Designing a minibinder against a Ferrimicrobium DUF5615 protein

This site on the DUF5615 domain-containing protein from Ferrimicrobium posed a mixed chemical problem. A binder had to cover exposed aliphatic side chains while also accommodating arginines, amides and loop backbone, polar groups that are costly to take out of water without a partner. Every structure and effect on binding described here came from a structure prediction model, and is presumably a sensible estimate but not a measurement.

Target sequence: MQFVVDAQLPPALARWITCQGYDALHLIDLGMLGAKDQEIWALGRHEGSIIVSKDSDFAALSLSDNQGPPVLWLRLANCRTPELIRILTPLWPLAIDRLTDGEKLVELRG

Starting binder, 65 residues: MLVFVLIDGDSYSTHKEDDLTKEEAKEKYLEYGKEVIKEEGVVDEEIKILIEDEYIKYYEENLNQ

Structure prediction before any mutation:
């Protein structure tokens, strides 16, 4: 199970996901910081990676394409990185369980 | 272009801005950052507004550990 973190989320989130025991890269690590949503979608599909994003655009893509990569949709207000991690920490096991069960769109609300 | 708002050197928000010059976008999002800090009630925090290429360089020098 591997993750790609979108540009609107901090690179430190990818590092935190790695600390949880999963492969994770941020778009900046891939040289794709300015990539369009379709390029990120194609990467997720090709690599079998879960897309982590705050943007509803990937949720919409997931609903319209059931053959696409899984999406972890973080419906959270803008916040500093430590607060993002604090909010995600209790939610992470539930998100992992749903992704492991094969859900294509997992929505987390803070 | 992507515009990155950093507060005290930490990523806070990212915005897509297609209608402004770089200089106009930096002014706009500096005002946004000031509103964020004002609502938090803290006045001494540093705001940085970085365009995509500037953010990549900043990240490589300061955040990529």
């Amino acid at each position: 199970m591997q993750f790609v973190v979108d540009a609107q989320l901090p690179p430190a989130l990818a590092r935190w996901i790695t600390c949880q025991g999963y492969d994770a890269l941020h778009l900046i690590d891939l040289g794709m910081l300015g990539a369009k949503d379709q390029e990120i979608w194609a990467l997720g599909r090709h690599e079998g990676s879960i897309i982590v994003s705050k943007d509803s655009d990937f949720a919409a893509l997931s609903l319209s394409d059931n053959q696409g990569p899984p999406v972890l949709w973080l419906r959270l207000a803008n916040c500093r990185t430590p607060e993002l991690i604090r909010i995600l920490t209790p939610l992470w096991p539930l998100a992992i369980d749903r992704l492991t069960d094969g859900e294509k769109l997992v929505e987390l609300r803070g | 272009m992507l515009v990155f708002v950093l507060i005290d050197g930490d990523s806070y928000s990212t915005h897509k801005e297609d209608d402004l010059t770089k200089e106009e976008a930096k002014e706009k999002y500096l005002e946004y950052g000031k509103e964020v800090i004002k609502e938090e009630g803290v006045v001494d925090e540093e705001i940085k507004i970085l365009i995509e290429d500037e953010y990549i360089k900043y990240y490589e020098e300061n955040l990529n550990q």

In the starting model, the binder's second strand ran past target Ala7, Gln8 and the stretch from Asn78 to Thr81. Its second helix lay against target Ile28 and Leu33, and its first strand reached both Leu33 and Arg80. Each trial made one substitution in the parent sequence, meaning the best design up to that point.

Trial 1 made Y55H, which left the binder a far poorer predicted partner for the target than the parent sequence. Tyr55, in the binder's second helix, had rested against target Ile28, and with histidine there the binder could not be placed reliably. The smaller, more polar ring was probably a poor cover for an aliphatic side chain.

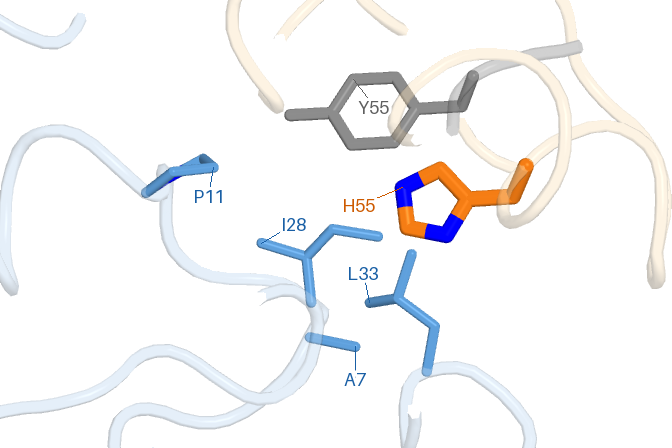
Y55H near target Ala7, Pro11, Ile28 and Leu33, with the old side chain in gray, the new one in orange and target residues in blue. Only one of the repeated predictions is pictured each time, with dashes for its possible hydrogen bonds; the text counts only contacts that most of the models share.

In trial 2, the modelled grip of the Y12S variant loosened greatly. Tyr12, on the binder's second strand, had hydrogen bonded to the backbone of target Asn78 and lain across Asn78, Cys79 and Arg80. Serine only grazed these residues, and binder Asp10 also lost its hydrogen bond to the backbone of target Thr81. The large ring appeared to help seat this part of the strand.

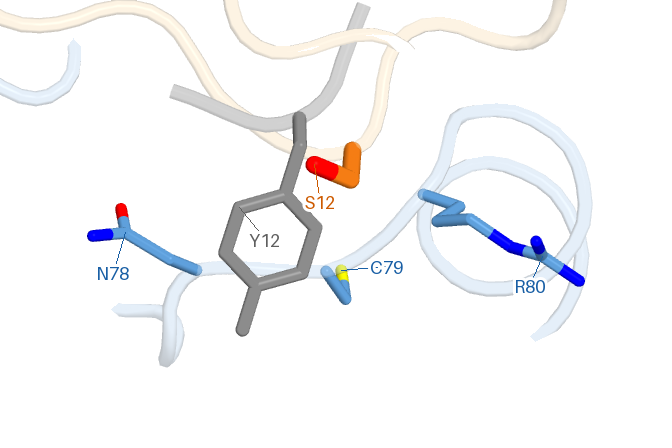
Y12S beside target Asn78, Cys79 and Arg80.

In trial 3, E40W made for a much worse predicted binder. Glu40, in the binder's first helix, had formed a salt bridge with target Arg80. The variant gave no dependable arrangement of the complex, so the cost of losing the charge could not be separated from that of fitting in a bulky indole.

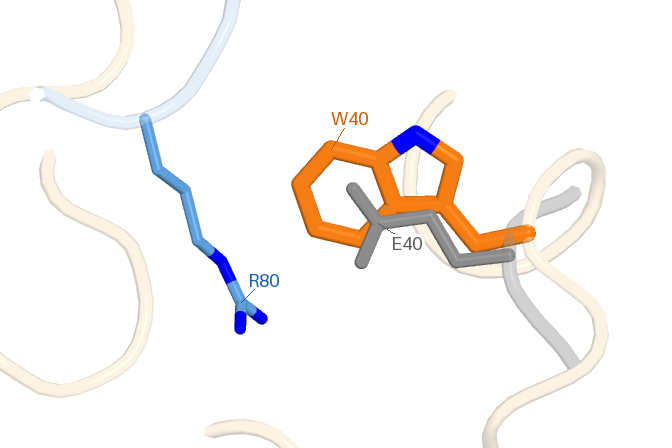
E40W with target Arg80.

In trial 4, N62Y kept computed binding about steady. Neither asparagine nor tyrosine at this position, late in the binder's second helix, made a lasting contact with the target. Binder Tyr59 gained a hydrogen bond to target Asp29 without evident benefit, and the substitution was not kept.

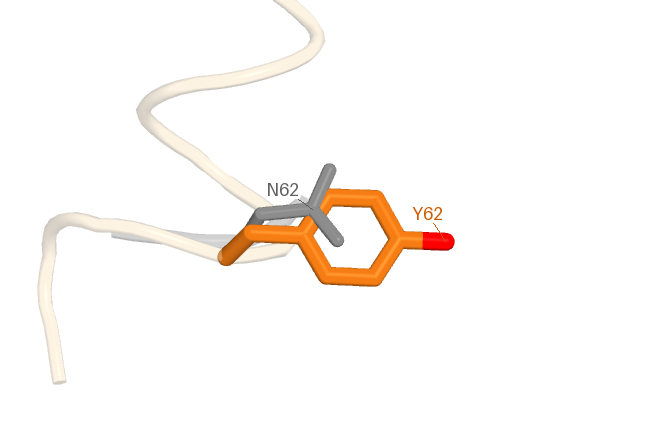
N62Y, with no target residue near enough to be drawn.

With I7G in trial 5, the predicted association deteriorated sharply. Ile7, on the binder's first strand, had leaned on target Arg80, and the glycine variant had no convincing position on the target. Glycine removes the nonpolar side chain and also makes a strand more flexible, and either effect could have been responsible.

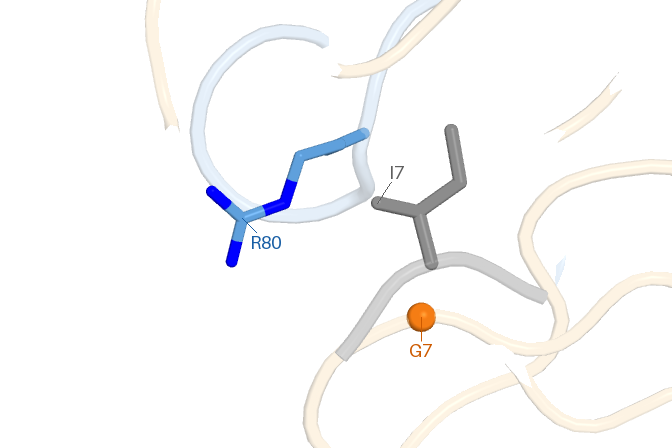
I7G with target Arg80.

Relative to the parent sequence, Y12K in trial 6 gave a far poorer binder in the model. The tyrosine's contacts with target Asn78, Cys79 and Arg80 gave way to an uncertain complex. Lysine is long but offers no flat face, and its positive charge may have been unwelcome beside Arg80.

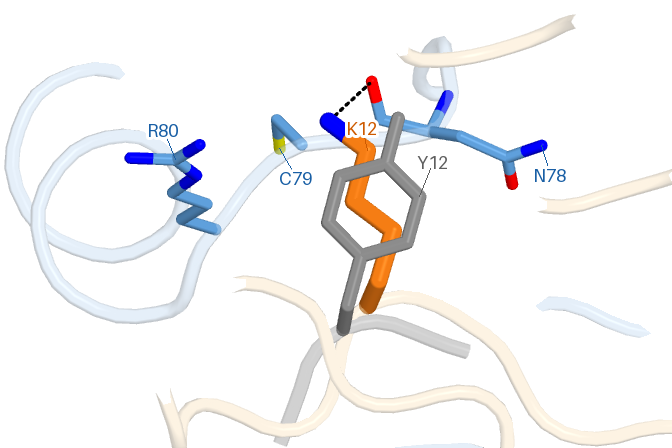
Y12K beside target Asn78, Cys79 and Arg80.

In trial 7, the Y12N variant's expected hold on the target became much looser. Where tyrosine had covered the target loop from Asn78 to Arg80, asparagine yielded no trustworthy binding geometry. Taken with serine and lysine, this suggested that an ability to hydrogen bond could not replace the aromatic surface.

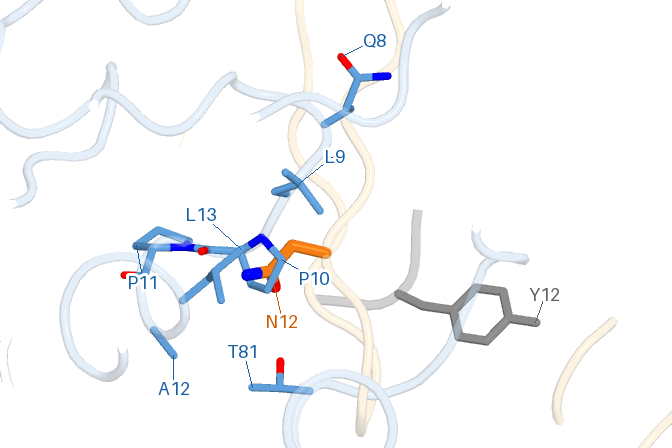
Y12N, with the variant laid onto the earlier design's pose, shown with target Gln8, Leu9, Pro10, Pro11, Ala12, Leu13 and Thr81.

In trial 8, Y32N made for a worse predicted binder. Tyr32 had reached from the binder's first helix to hydrogen bond with target Asn78, whereas asparagine kept no consistent contact. An amide can make such a bond, but this one was probably too short to span the gap.

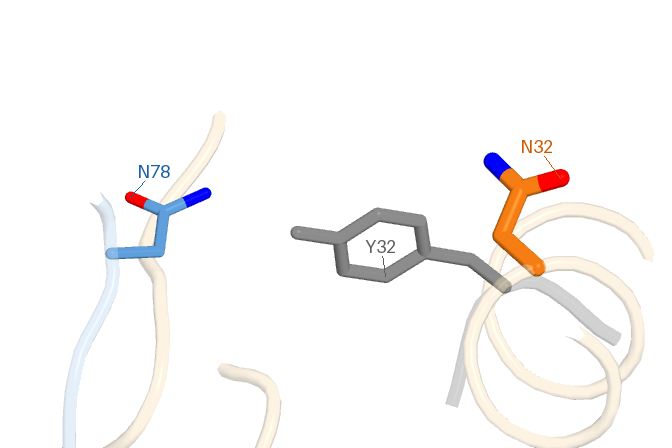
Y32N with target Asn78.

In trial 9, E52M left modelled binding about level. Glu52, in the binder's second helix, had lain against target Leu33 and hydrogen bonded to the backbone of Gly34. Methionine gave up that bond and packed against both residues, while binder Ser11 and Tyr55 gained contact with target Pro10 and Leu33, respectively. Packing apparently offset the lost bond, and the starting design remained the parent sequence.

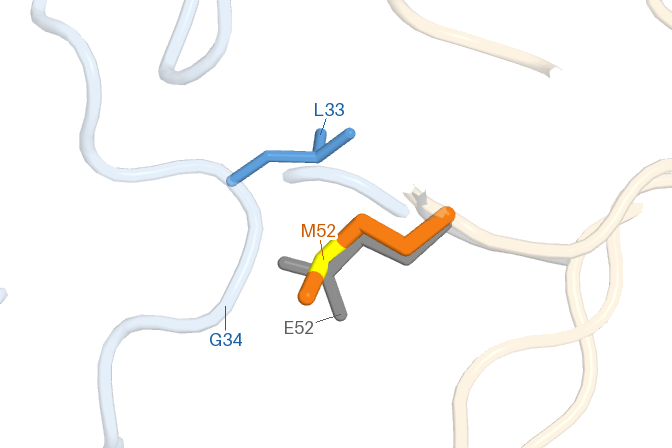
E52M beside target Leu33 and Gly34.

With E45Y in trial 10, the predicted association improved. Glu45, in a binder loop, had formed a salt bridge with target Arg80, and tyrosine both hydrogen bonded to that arginine and packed against it. Binder Asp10 also came to rest on Arg80, while Glu40 lost its salt bridge. Arginine's flat guanidinium group and aliphatic stem suit an aromatic neighbour, which may explain why close packing outweighed the charge pairs. E45Y was carried forward.

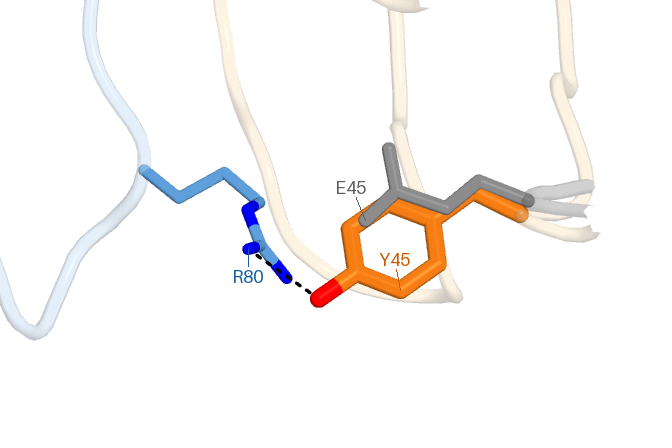
E45Y with target Arg80.

Compared with the new parent sequence, Y32H in trial 11 produced a poorer computed binder. The hydrogen bond from binder Tyr32 to target Asn78 again disappeared, and histidine found no stable contact in its place. Like asparagine, it is polar but shorter than tyrosine, which supported the reading that this position needed reach.

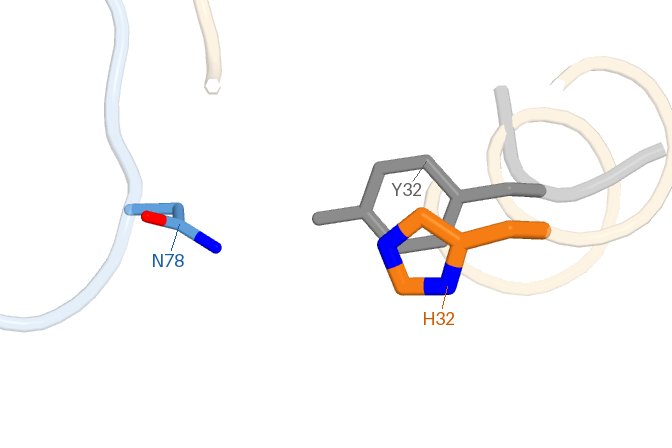
Y32H with target Asn78.

In trial 12, the modelled grip of the S11N variant tightened. Ser11, on the binder's second strand, had only brushed target Pro10, Pro11, Cys79, Arg80 and Thr81, whereas asparagine settled against Pro10. A modestly larger side chain seemed to close a gap at the proline ring while staying polar. S11N joined E45Y in the parent sequence.

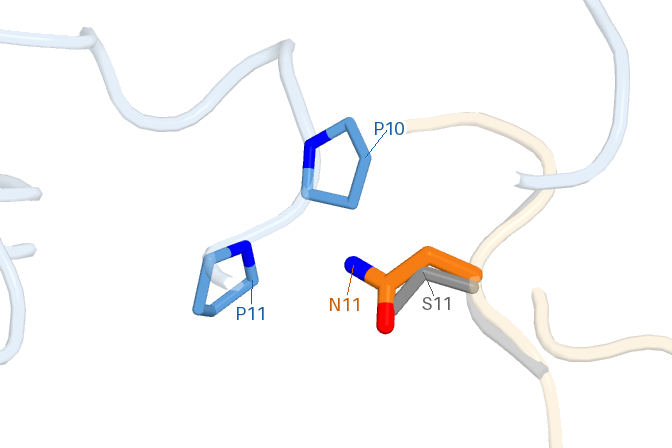
S11N beside target Pro10 and Pro11.

In trial 13, E52D made for a far worse predicted binder. Aspartate kept the charge of binder Glu52 but lost the hydrogen bond to the backbone of target Gly34 and scarcely reached Leu33. Since neutral methionine had been tolerated, length appeared to matter more here than charge.

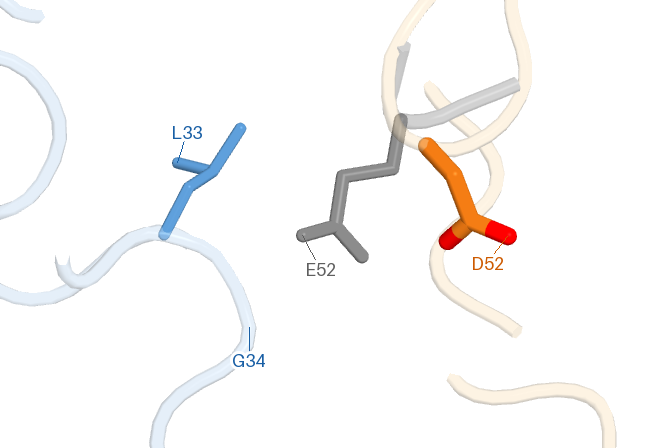
E52D beside target Leu33 and Gly34.

In trial 14, Y12N, now alongside Asn11 and Tyr45, lowered expected binding steeply. Binder Tyr12 had still held the target loop from Asn78 to Arg80, and without it the binder's placement was again unresolved. The gains elsewhere had evidently not made this ring dispensable.

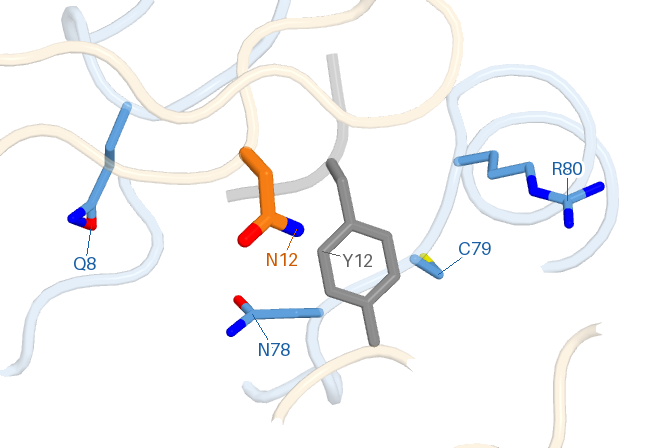
Y12N near target Gln8, Asn78, Cys79 and Arg80.

With F4V in trial 15, the computed association weakened severely. Phe4, on the binder's first strand, had packed against target Leu33, and the valine variant could not be positioned with confidence. Valine is hydrophobic and well suited to strands, so lost bulk was the likelier cause, whether at Leu33 or within the binder's own fold.

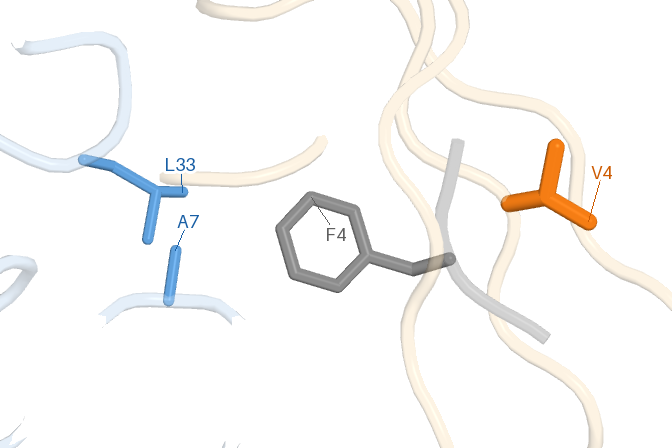
F4V, with the variant laid onto the earlier design's pose, shown with target Ala7 and Leu33.

In trial 16, E52M gave a binder predicted to be about equivalent to the updated parent sequence. Methionine again exchanged the hydrogen bond to target Gly34 for packing against it, and kept the contact with Leu33. This agreed with the idea that a long side chain could serve in either way. Glu52 stayed in the binder.

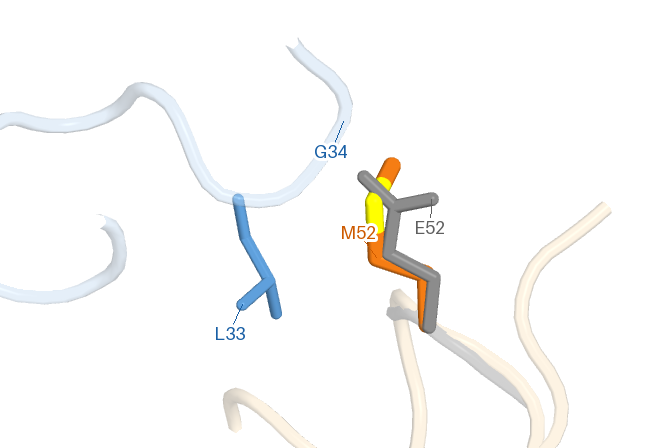
E52M with target Leu33 and Gly34.

In trial 17, the predicted grip of the N11M variant slackened greatly. Binder Asn11 had rested on target Pro10, while methionine spread across Gln8, Leu9 and Pro10, and binder Thr14 lost its packing against target Ala7. The longer side chain may have made its extra contacts by nudging the strand out of place. The benefit of enlarging serine to asparagine did not extend to a long, nonpolar residue.

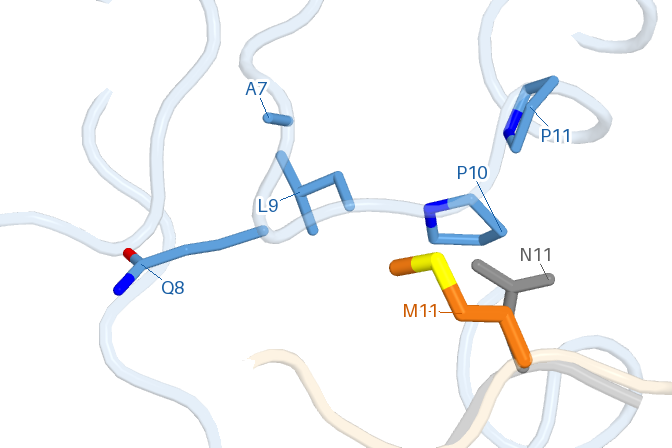
N11M near target Ala7, Gln8, Leu9, Pro10 and Pro11.

In trial 18, S13E made for a much worse binder in the model. Ser13, on the binder's second strand, had sat against target Asn78. Glutamate kept that contact and added a hydrogen bond, and binder Asp8 gained a salt bridge with target Arg80. However, binder Tyr12 and Tyr32 lost their hydrogen bonds to Asn78, and Thr14 no longer packed against target Ala7. The larger, charged side chain probably disrupted an arrangement worth more than the bonds it brought.

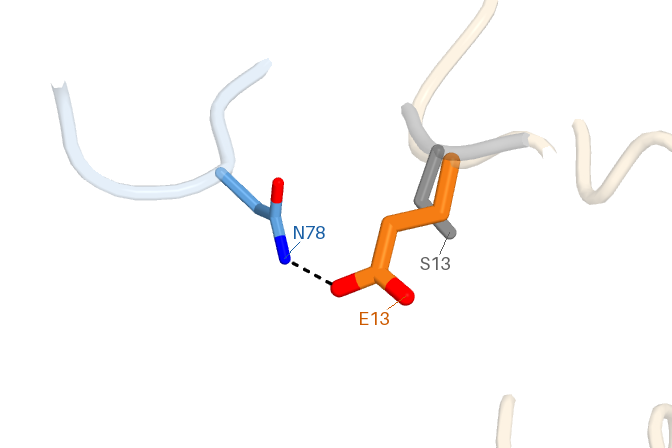
S13E with target Asn78.

In trial 19, D10N sharply reduced predicted binding. Asp10, on the binder's second strand, had packed against target Arg80 and Thr81 and hydrogen bonded to both the backbone and side chain of Thr81. Asparagine lay against Arg80 and Pro82 without those bonds, and the return of binder Glu40's salt bridge to Arg80 did not compensate. The threonine probably needed a carboxylate, since asparagine loses the charge and replaces an accepting oxygen with a donor.

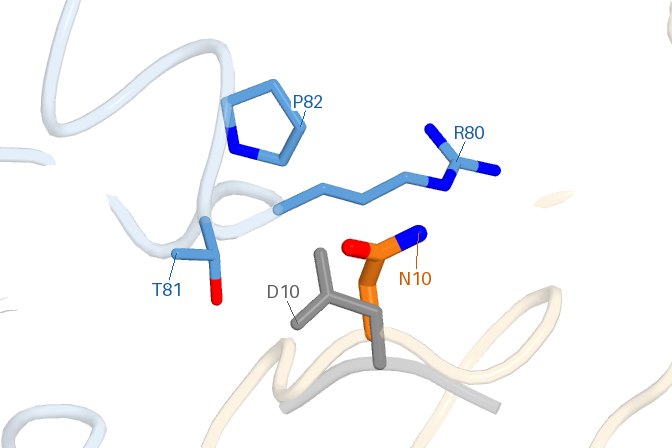
D10N beside target Arg80, Thr81 and Pro82.

The best design overall was the one from trial 12, carrying S11N and E45Y. It was predicted to bind far better than the starting design, and its interface was modelled with confidence. That interface also included a salt bridge from binder Lys16 to target Asp37, which could not be traced to either substitution alone.

Final binder sequence: MLVFVLIDGDNYSTHKEDDLTKEEAKEKYLEYGKEVIKEEGVVDYEIKILIEDEYIKYYEENLNQ

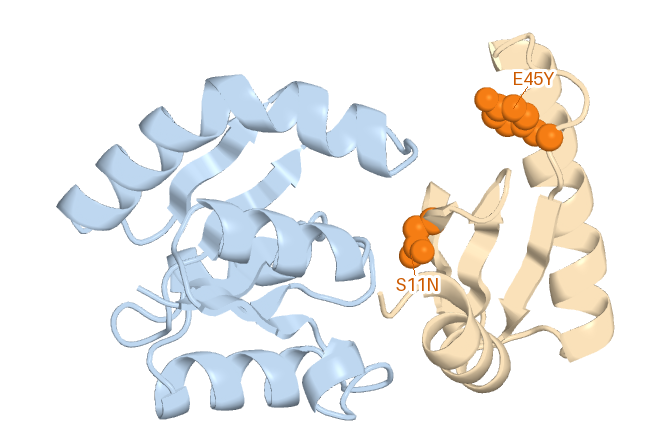
The whole final complex, with the target in pale blue, the binder in pale orange and the substituted side chains Asn11 and Tyr45 as orange spheres.

The predictions favored a closely fitted second strand in the binder. It needed a carboxylate at position 10 for target Thr81, a modest polar side chain such as asparagine at 11 for Pro10, tyrosine at 12 across Asn78 to Arg80, and a small residue at 13 beside Asn78. Binder Tyr32 supplied a long reach to that same asparagine. Around target Arg80, the models preferred binder Ile7 to glycine and Tyr45 to a salt-bridging glutamate. On the target's nonpolar patch, they favored the large rings of binder Phe4 at Leu33 and Tyr55 at Ile28, with glutamate or methionine at 52 to reach Leu33 and Gly34.

The predictions argued against shortening the side chains at binder positions 4, 7, 12, 32, 52 and 55, and against lysine at 12, asparagine at 10 or tryptophan at 40. They also disfavored methionine at 11 and glutamate at 13, where new contacts came at the expense of those already holding the strand against the target.